Side-chain swaps in a nanobody against an actinomycete recombinase domain

A glutamate on one of the target's helices was the most distinctive residue of the site, with CDR1 and CDR2 of the starting nanobody converging on it. The target was a Tyr recombinase domain-containing protein from Actinomycetes, possibly represented here by a single domain. All structures and effects on binding were computed, and none was measured.

Target sequence: MRDIIEVMLGTATRIGEALAIRQCDVDLAADPPRVSITGTLVVHNGASVFRQEHPKTHESNRVIALPLFAVDVIRGRLELIDPDDDEHLLFFTRNGTPLTPHNVSGE

Starting nanobody sequence: EVQLQASGGGLVQAGGSLRLSCAASRSFYGVYLMGWYRQAPGKQRELVASITFSGRTKYPDSVKGRFAISRDNAENTVYLQMNSLKPEDTAVYYCNTRYSSNRQFWGQGTQVTVSS

In silico complex, binder last:
Amino acid sequence: MRDIIEVMLGTATRIGEALAIRQCDVDLAADPPRVSITGTLVVHNGASVFRQEHPKTHESNRVIALPLFAVDVIRGRLELIDPDDDEHLLFFTRNGTPLTPHNVSGE
Amino acid sequence: EVQLQASGGGLVQAGGSLRLSCAASRSFYGVYLMGWYRQAPGKQRELVASITFSGRTKYPDSVKGRFAISRDNAENTVYLQMNSLKPEDTAVYYCNTRYSSNRQFWGQGTQVTVSS
Repeated sequence: MRDIIEVMLGTATRIGEALAIRQCDVDLAADPPRVSITGTLVVHNGASVFRQEHPKTHESNRVIALPLFAVDVIRGRLELIDPDDDEHLLFFTRNGTPLTPHNVSGE
Repeated sequence: EVQLQASGGGLVQAGGSLRLSCAASRSFYGVYLMGWYRQAPGKQRELVASITFSGRTKYPDSVKGRFAISRDNAENTVYLQMNSLKPEDTAVYYCNTRYSSNRQFWGQGTQVTVSS
């Protein structure tokens, strides 16, 4: 919960965008460190959640420089993920499934 | 760009010990995972030790209890202590730092040869 809020604050993203960040979207080696916003979580028919990637020319695609507090949070999230699973989400349920914006708001 | 310099390899008798060092040209601040890998001729590169920024370590069964990874963030250096060496540990050893899944850096290899 707190980590999600800190990433949203550090990136000025909507919750669906923050929950859609994958480890391949992060570059902590860049100067400054940065994240690409390339998609959002979408709820389908009120039951299932999936990541919807933006079309490559979509205006919502953007690269955001990360403040230090967001770097610290993201680094801690990356430690929880198989480093070879490039498309794994940064934030996930205890079962490894996508979080819903509704569930995060309830916390 | 991050440059990693691995050193400390050599020839050692079975049962002996070596300590590998990997010095980085840049602070470990954004690094979430550091590791040592090895590759023997005709084999795939394999992980032998990793350490996260928070200090959690991981080892495959083949080296567990014999190898220990550590780091010194002030010196931007990661170490691999290798004890009770066996001939099957003979390989080129590589260090690695990872800032993200797409941003990782490798050191030059250092040869470790364990004779019986």

Numbering ran sequentially along each chain and did not follow an antibody scheme. The target's glutamate, E79, shared a helical face with L68, V71, D72, R75 and L78. Nearby lay a loop carrying V26, D27, L28 and A29 and another carrying P83, D84 and D86, both contacted mainly by the binder's CDR3. Each variant was made from, and compared with, the best design so far, called the reference.

(1) Swapping Y to M at position 32, in CDR1, lowered predicted affinity. The tyrosine had rested against the target's R75, L78 and E79, whereas the methionine variant could not be placed reliably. A flexible chain was probably a poor substitute for a flat, polar-tipped ring on this partly charged surface.

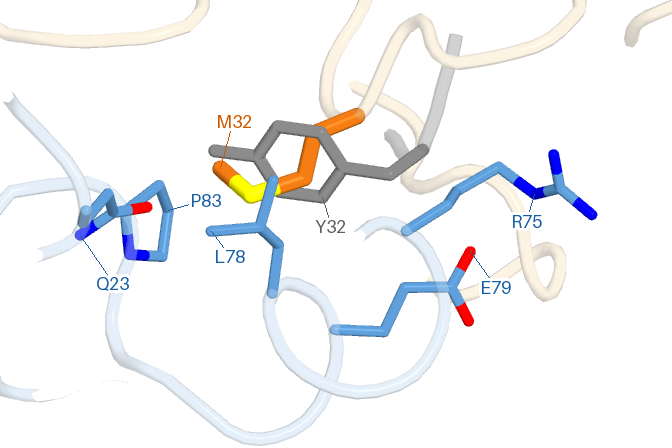
Y to M at position 32, with the old side chain in gray, the new one in orange and target residues, including R75, L78 and E79, in blue. These views use one predicted model apiece and draw its polar contacts as dashes; a bond that most other predictions lack is treated as absent in the text.

(2) With R to L at position 98, in CDR3, computed binding went down. The arginine had formed a salt bridge with the target's D84 while lying against P83 and hydrogen bonding to its backbone. Leucine can supply neither the charge nor the hydrogen bond, which may explain why the model found no dependable arrangement.

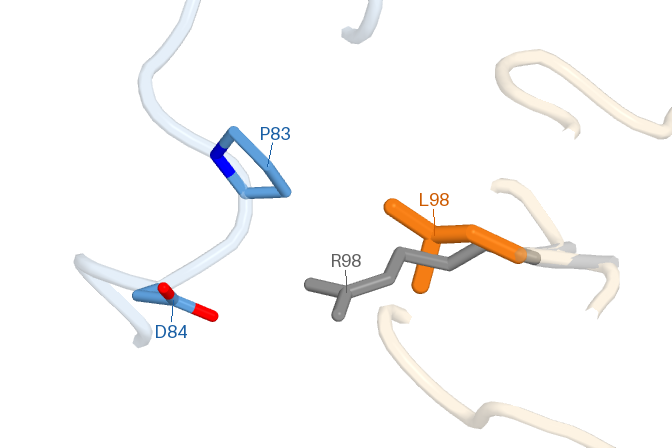
R to L at position 98, overlaid on the earlier pose beside the target's P83 and D84.

(3) The variant with F to I at position 53, in CDR2, ranked worse. The phenylalanine had packed against the target's R75, with its backbone hydrogen bonded to E79. Placement became uncertain with isoleucine. Aromatic rings pack well along arginine side chains, and a branched aliphatic group presumably could not offer the same flat surface.

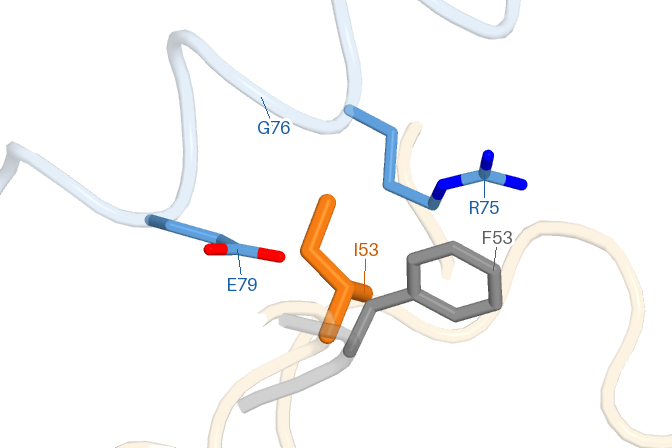
F to I at position 53, superimposed on the earlier pose near the target's R75, G76 and E79.

(4) A swap of Y to W at position 32 was expected to hurt binding. No reliable model emerged to replace the tyrosine's packing on the target's R75, L78 and E79. Since methionine had also ranked worse, the position seemed to need tyrosine's particular size or hydroxyl, beyond mere bulk or aromaticity.

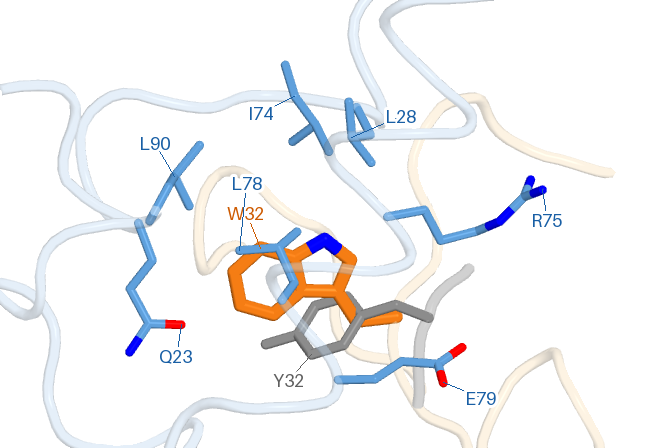
W in place of Y at position 32, set on the earlier pose among target residues including R75, L78 and E79.

(5) Changing G to Y at position 30, in CDR1, raised predicted affinity. The glycine had only grazed the target's L28 and R75, whereas the tyrosine settled against L28, P33 and V71. The ring probably covered a hydrophobic patch between loop and helix that had been left open. This variant became the reference.

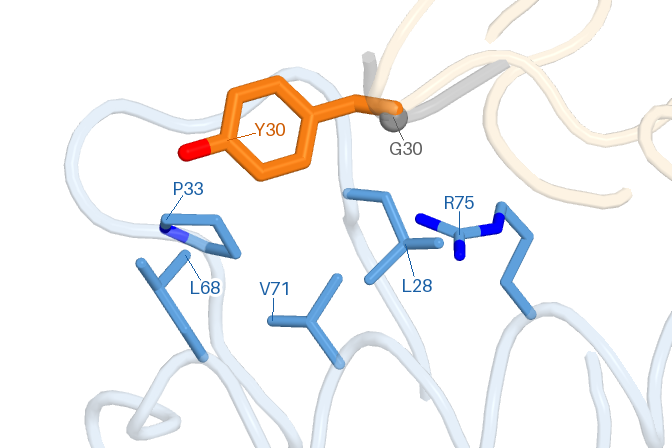
G to Y at position 30, with the target's L28, P33, L68, V71 and R75.

(6) Computed binding fell sharply with Y to D at position 32. In the new reference, this tyrosine lay on the target's L78 and E79, and the aspartate variant had no well-defined placement. The swap removed the ring and would have put a negative charge near E79, both plausible penalties.

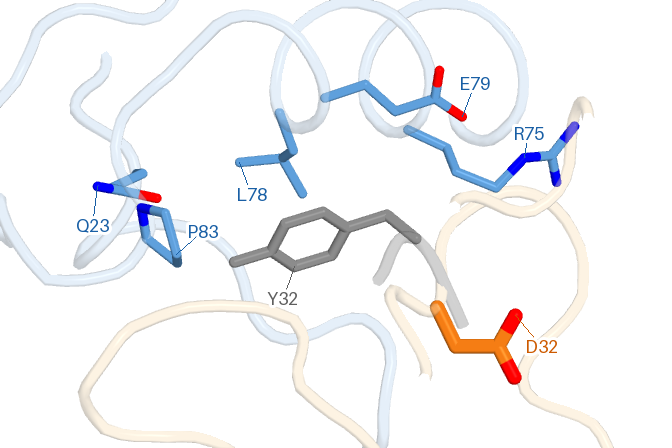
Y to D at position 32, overlaid on the earlier pose with target residues including R75, L78 and E79.

(7) V to D at position 31, in CDR1, ranked far worse. The valine had made only marginal contact with the target's R75, yet the complex could no longer be modelled with confidence. The contacts did not explain so large an effect, although the valine may have supported the shape of CDR1.

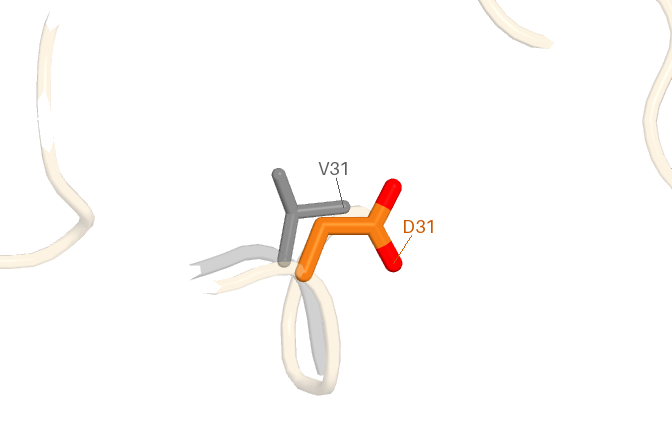
V to D at position 31, with no target residue near enough to be drawn.

(8) Combining V to H at position 31 with S to R at position 100, in CDR3, was expected to reduce affinity greatly. The valine had brushed the target's R75, and the serine had hydrogen bonded to the backbone of V26. The variant's placement was unresolved. Arginine may have been too large for a position so close to the target's backbone, but the two effects could not be separated.

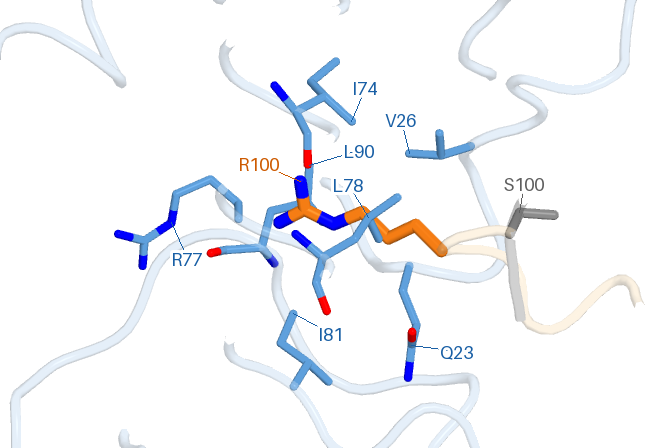
S to R at position 100, superimposed on the earlier pose among target residues including Q23, V26 and L78.

(9) Predicted affinity was much lower after Y to T at position 99, in CDR3. The tyrosine had covered the target's L28 and A29, and the threonine variant gave no trustworthy complex. The short side chain probably left this nonpolar part of the loop uncovered.

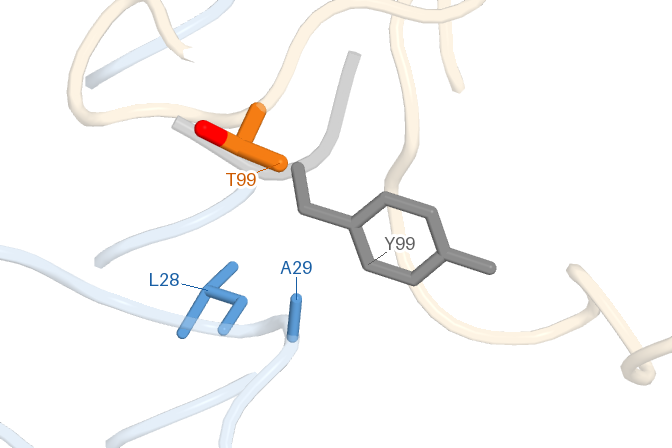
Y to T at position 99, set on the earlier pose beside the target's L28 and A29.

(10) A variant carrying both F to L at position 53 and S to N at position 100 ranked far worse. The phenylalanine had contacted the target's R75 and E79, and the serine had bonded to the V26 backbone, but the new complex was too uncertain to interpret. Loss of the ring was a plausible cause, as with isoleucine, although the asparagine could also have contributed.

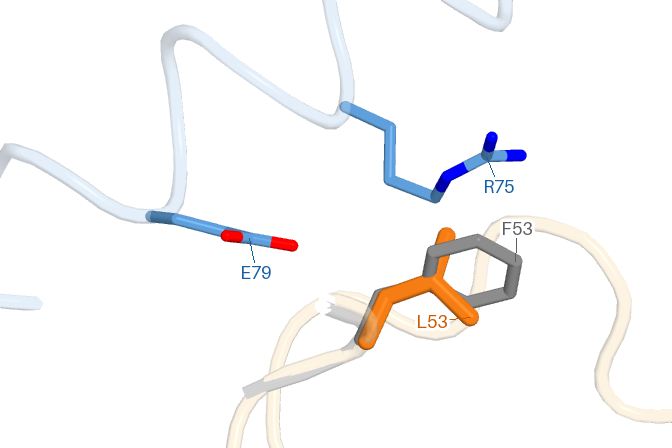
F to L at position 53, overlaid on the earlier pose near the target's R75 and E79.

(11) When F to Y at position 53 was paired with S to N at position 101, in CDR3, computed binding went up. The tyrosine retained the packing on the target's R75 and the backbone hydrogen bond to E79. The asparagine kept the serine's packing on Q23 and D86 and added a hydrogen bond to D86, while the binder's S100 gained packing on the target's V26. The added polar contact may have helped, but neither swap could be credited alone. Both were carried into the new reference.

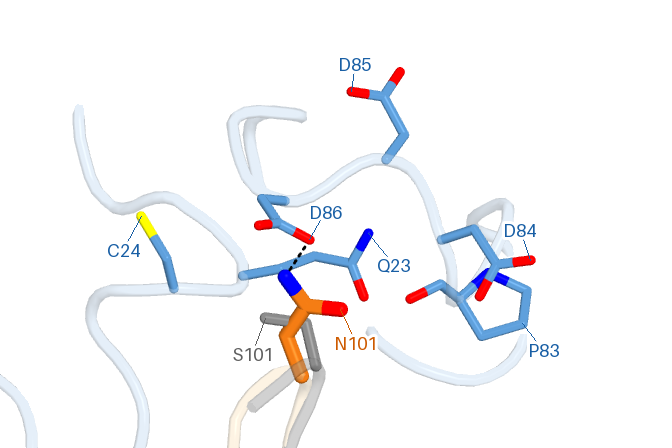
S to N at position 101, with target residues including Q23, D84 and D86.

(12) S to K at position 54, in CDR2, was expected to hurt binding severely. The serine had hydrogen bonded to the target's E79 through both its backbone and its side chain. Although lysine offered a complementary charge, the model could not settle on a placement. The geometry of the short hydroxyl apparently mattered more than charge.

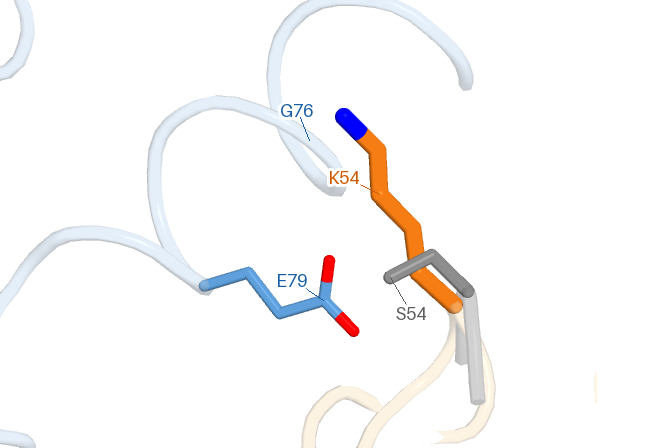
S to K at position 54, beside the target's G76 and E79.

(13) Together, Y to N at position 53 and S to N at position 100 lowered predicted affinity substantially. The reference had used these positions to engage the target's R75 and E79 and, separately, V26. No dependable arrangement remained. This repeated the pairing of a lost ring with an asparagine at position 100, so responsibility again could not be assigned.

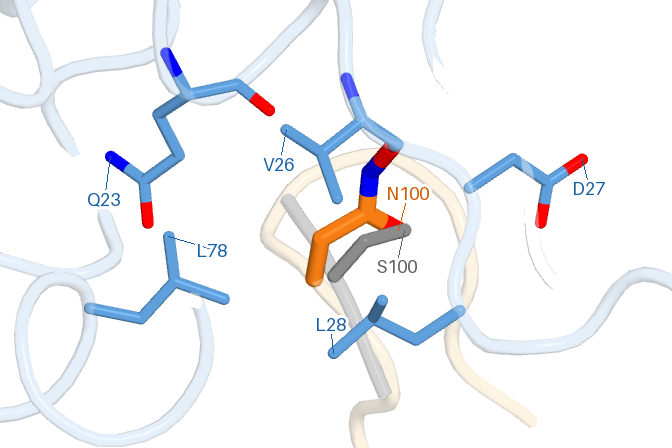
S to N at position 100, with target residues including Q23, V26 and L28.

(14) On its own, Y to D at position 53 ranked far worse. The tyrosine had lain along the target's R75 and bonded to E79 through its backbone, whereas the aspartate variant could not be positioned reliably. Any attraction to R75 seemed insufficient to offset the missing ring and the nearby negative charge of E79.

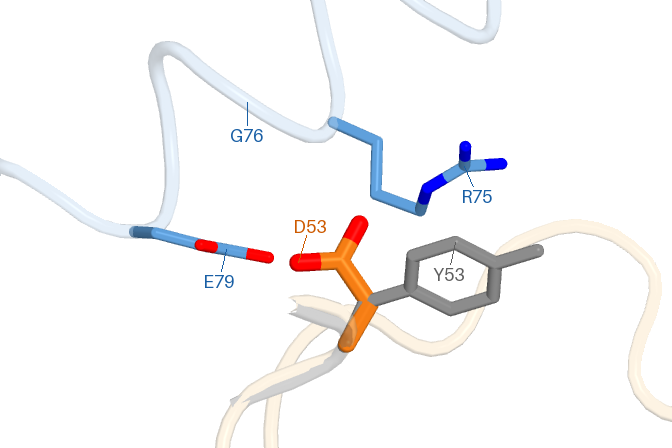
Y to D at position 53, superimposed on the earlier pose with the target's R75, G76 and E79.

(15) Computed binding dropped steeply with R to M at position 103, in CDR3. The arginine had packed on the target's D27 and A29 and formed a salt bridge with D27. Methionine is also long and flexible but is uncharged, and its variant gave an ill-defined complex, suggesting that the charge pair was important.

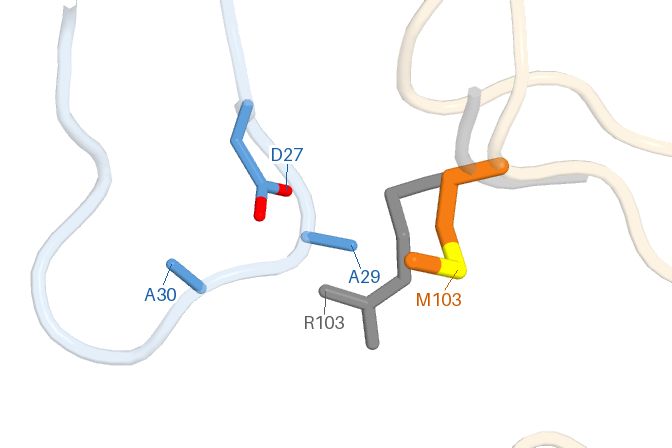
R to M at position 103, near the target's D27, A29 and A30.

(16) S to G at position 100 was expected to enhance affinity greatly. The serine's hydrogen bond and packing with the target's V26 gave way to only faint contact with Q23 and V26. However, the binder's Y99 and N101 gained backbone-to-backbone hydrogen bonds with the target's L28 and Q23, respectively, and the binder's R26 gained a bond to the L28 backbone. N101 gave up its packing on Q23 and D86, and R103 its packing on D27. Glycine's small size and flexibility probably let CDR3 settle directly against the target's main chain. This variant became the reference.

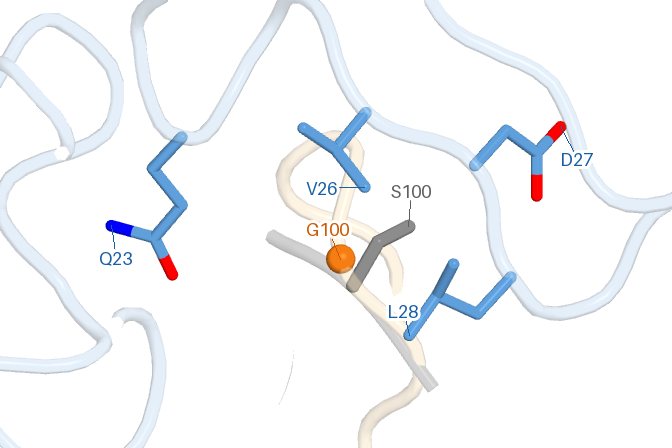
S to G at position 100, with the target's Q23, V26, D27 and L28.

(17) Reverting N to S at position 101 gave a much lower predicted affinity. The asparagine had made backbone-to-backbone hydrogen bonds with the target's Q23 and V26 and had packed on D27, whereas the serine simply rested on Q23 and D86. The binder's N102 lost its packing on D86, and R103 regained packing on D27. With glycine at position 100, asparagine therefore mattered in its own right, perhaps by favoring the loop shape needed for backbone pairing.

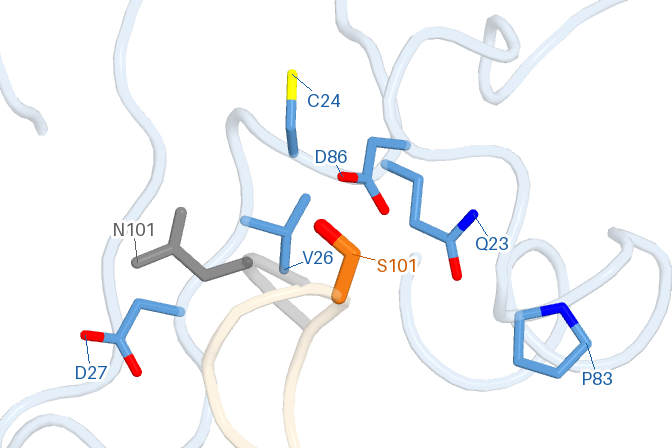
N to S at position 101, among target residues including Q23, V26, D27 and D86.

(18) The variant with S to E at position 54 ranked far worse. The backbone hydrogen bond to the target's E79 survived, but the serine's side-chain bond was replaced by packing that brought two negative charges close together. Repulsion probably contributed. Given the result with lysine, loss of the compact hydroxyl was the likelier common cause.

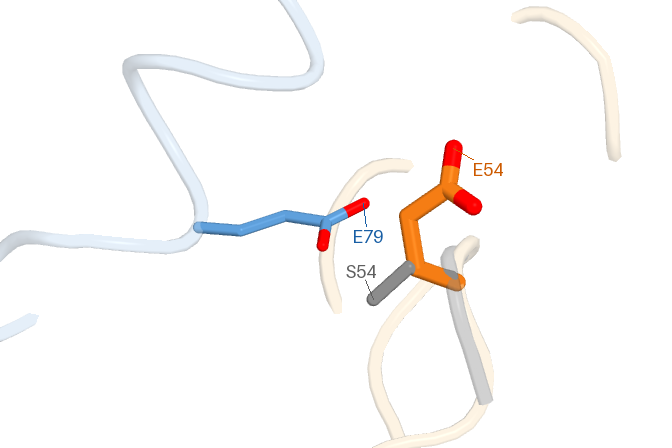
S to E at position 54, beside the target's E79.

The best design overall was variant 16, which ranked far better than the start and had a confidently predicted interface. It carried G to Y at position 30, F to Y at position 53, S to G at position 100 and S to N at position 101.

Final nanobody sequence: EVQLQASGGGLVQAGGSLRLSCAASRSFYYVYLMGWYRQAPGKQRELVASITYSGRTKYPDSVKGRFAISRDNAENTVYLQMNSLKPEDTAVYYCNTRYGNNRQFWGQGTQVTVSS

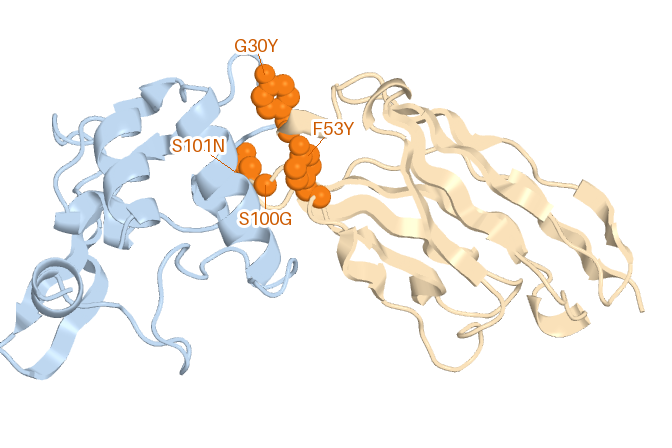
The whole final complex, with the target in pale blue, the binder in pale orange and side chains that differ from the start as orange spheres.

Along the target's helical face, the predictions favored aromatic side chains on the binder. Tyrosine at position 30 covered the target's L28, P33, L68 and V71, and tyrosine at position 32 lay on L78 and E79 and hydrogen bonded to Q23. Position 53 was best served by a ring against R75, with no isolated comparison of phenylalanine and tyrosine. At position 54, a small hydroxyl bonded to E79 was preferred. The binder's R26 and Y29 also contacted the target but were never varied.

Against the target's loops, the predictions favored arginines at binder positions 98 and 103, paired with D84 and D27, and tyrosine at position 99 over L28 and A29. Glycine at position 100 followed by asparagine at position 101 suited close backbone pairing with the target's Q23, V26 and L28. The predictions argued against removing the aromatic rings, enlarging position 32 to tryptophan, replacing either CDR3 arginine with a nonpolar residue, or exchanging the lightly contacting valine at position 31 for aspartate. Near the target's E79, they disfavored acidic side chains at positions 32, 53 and 54, and even an oppositely charged lysine did not substitute for the serine at position 54.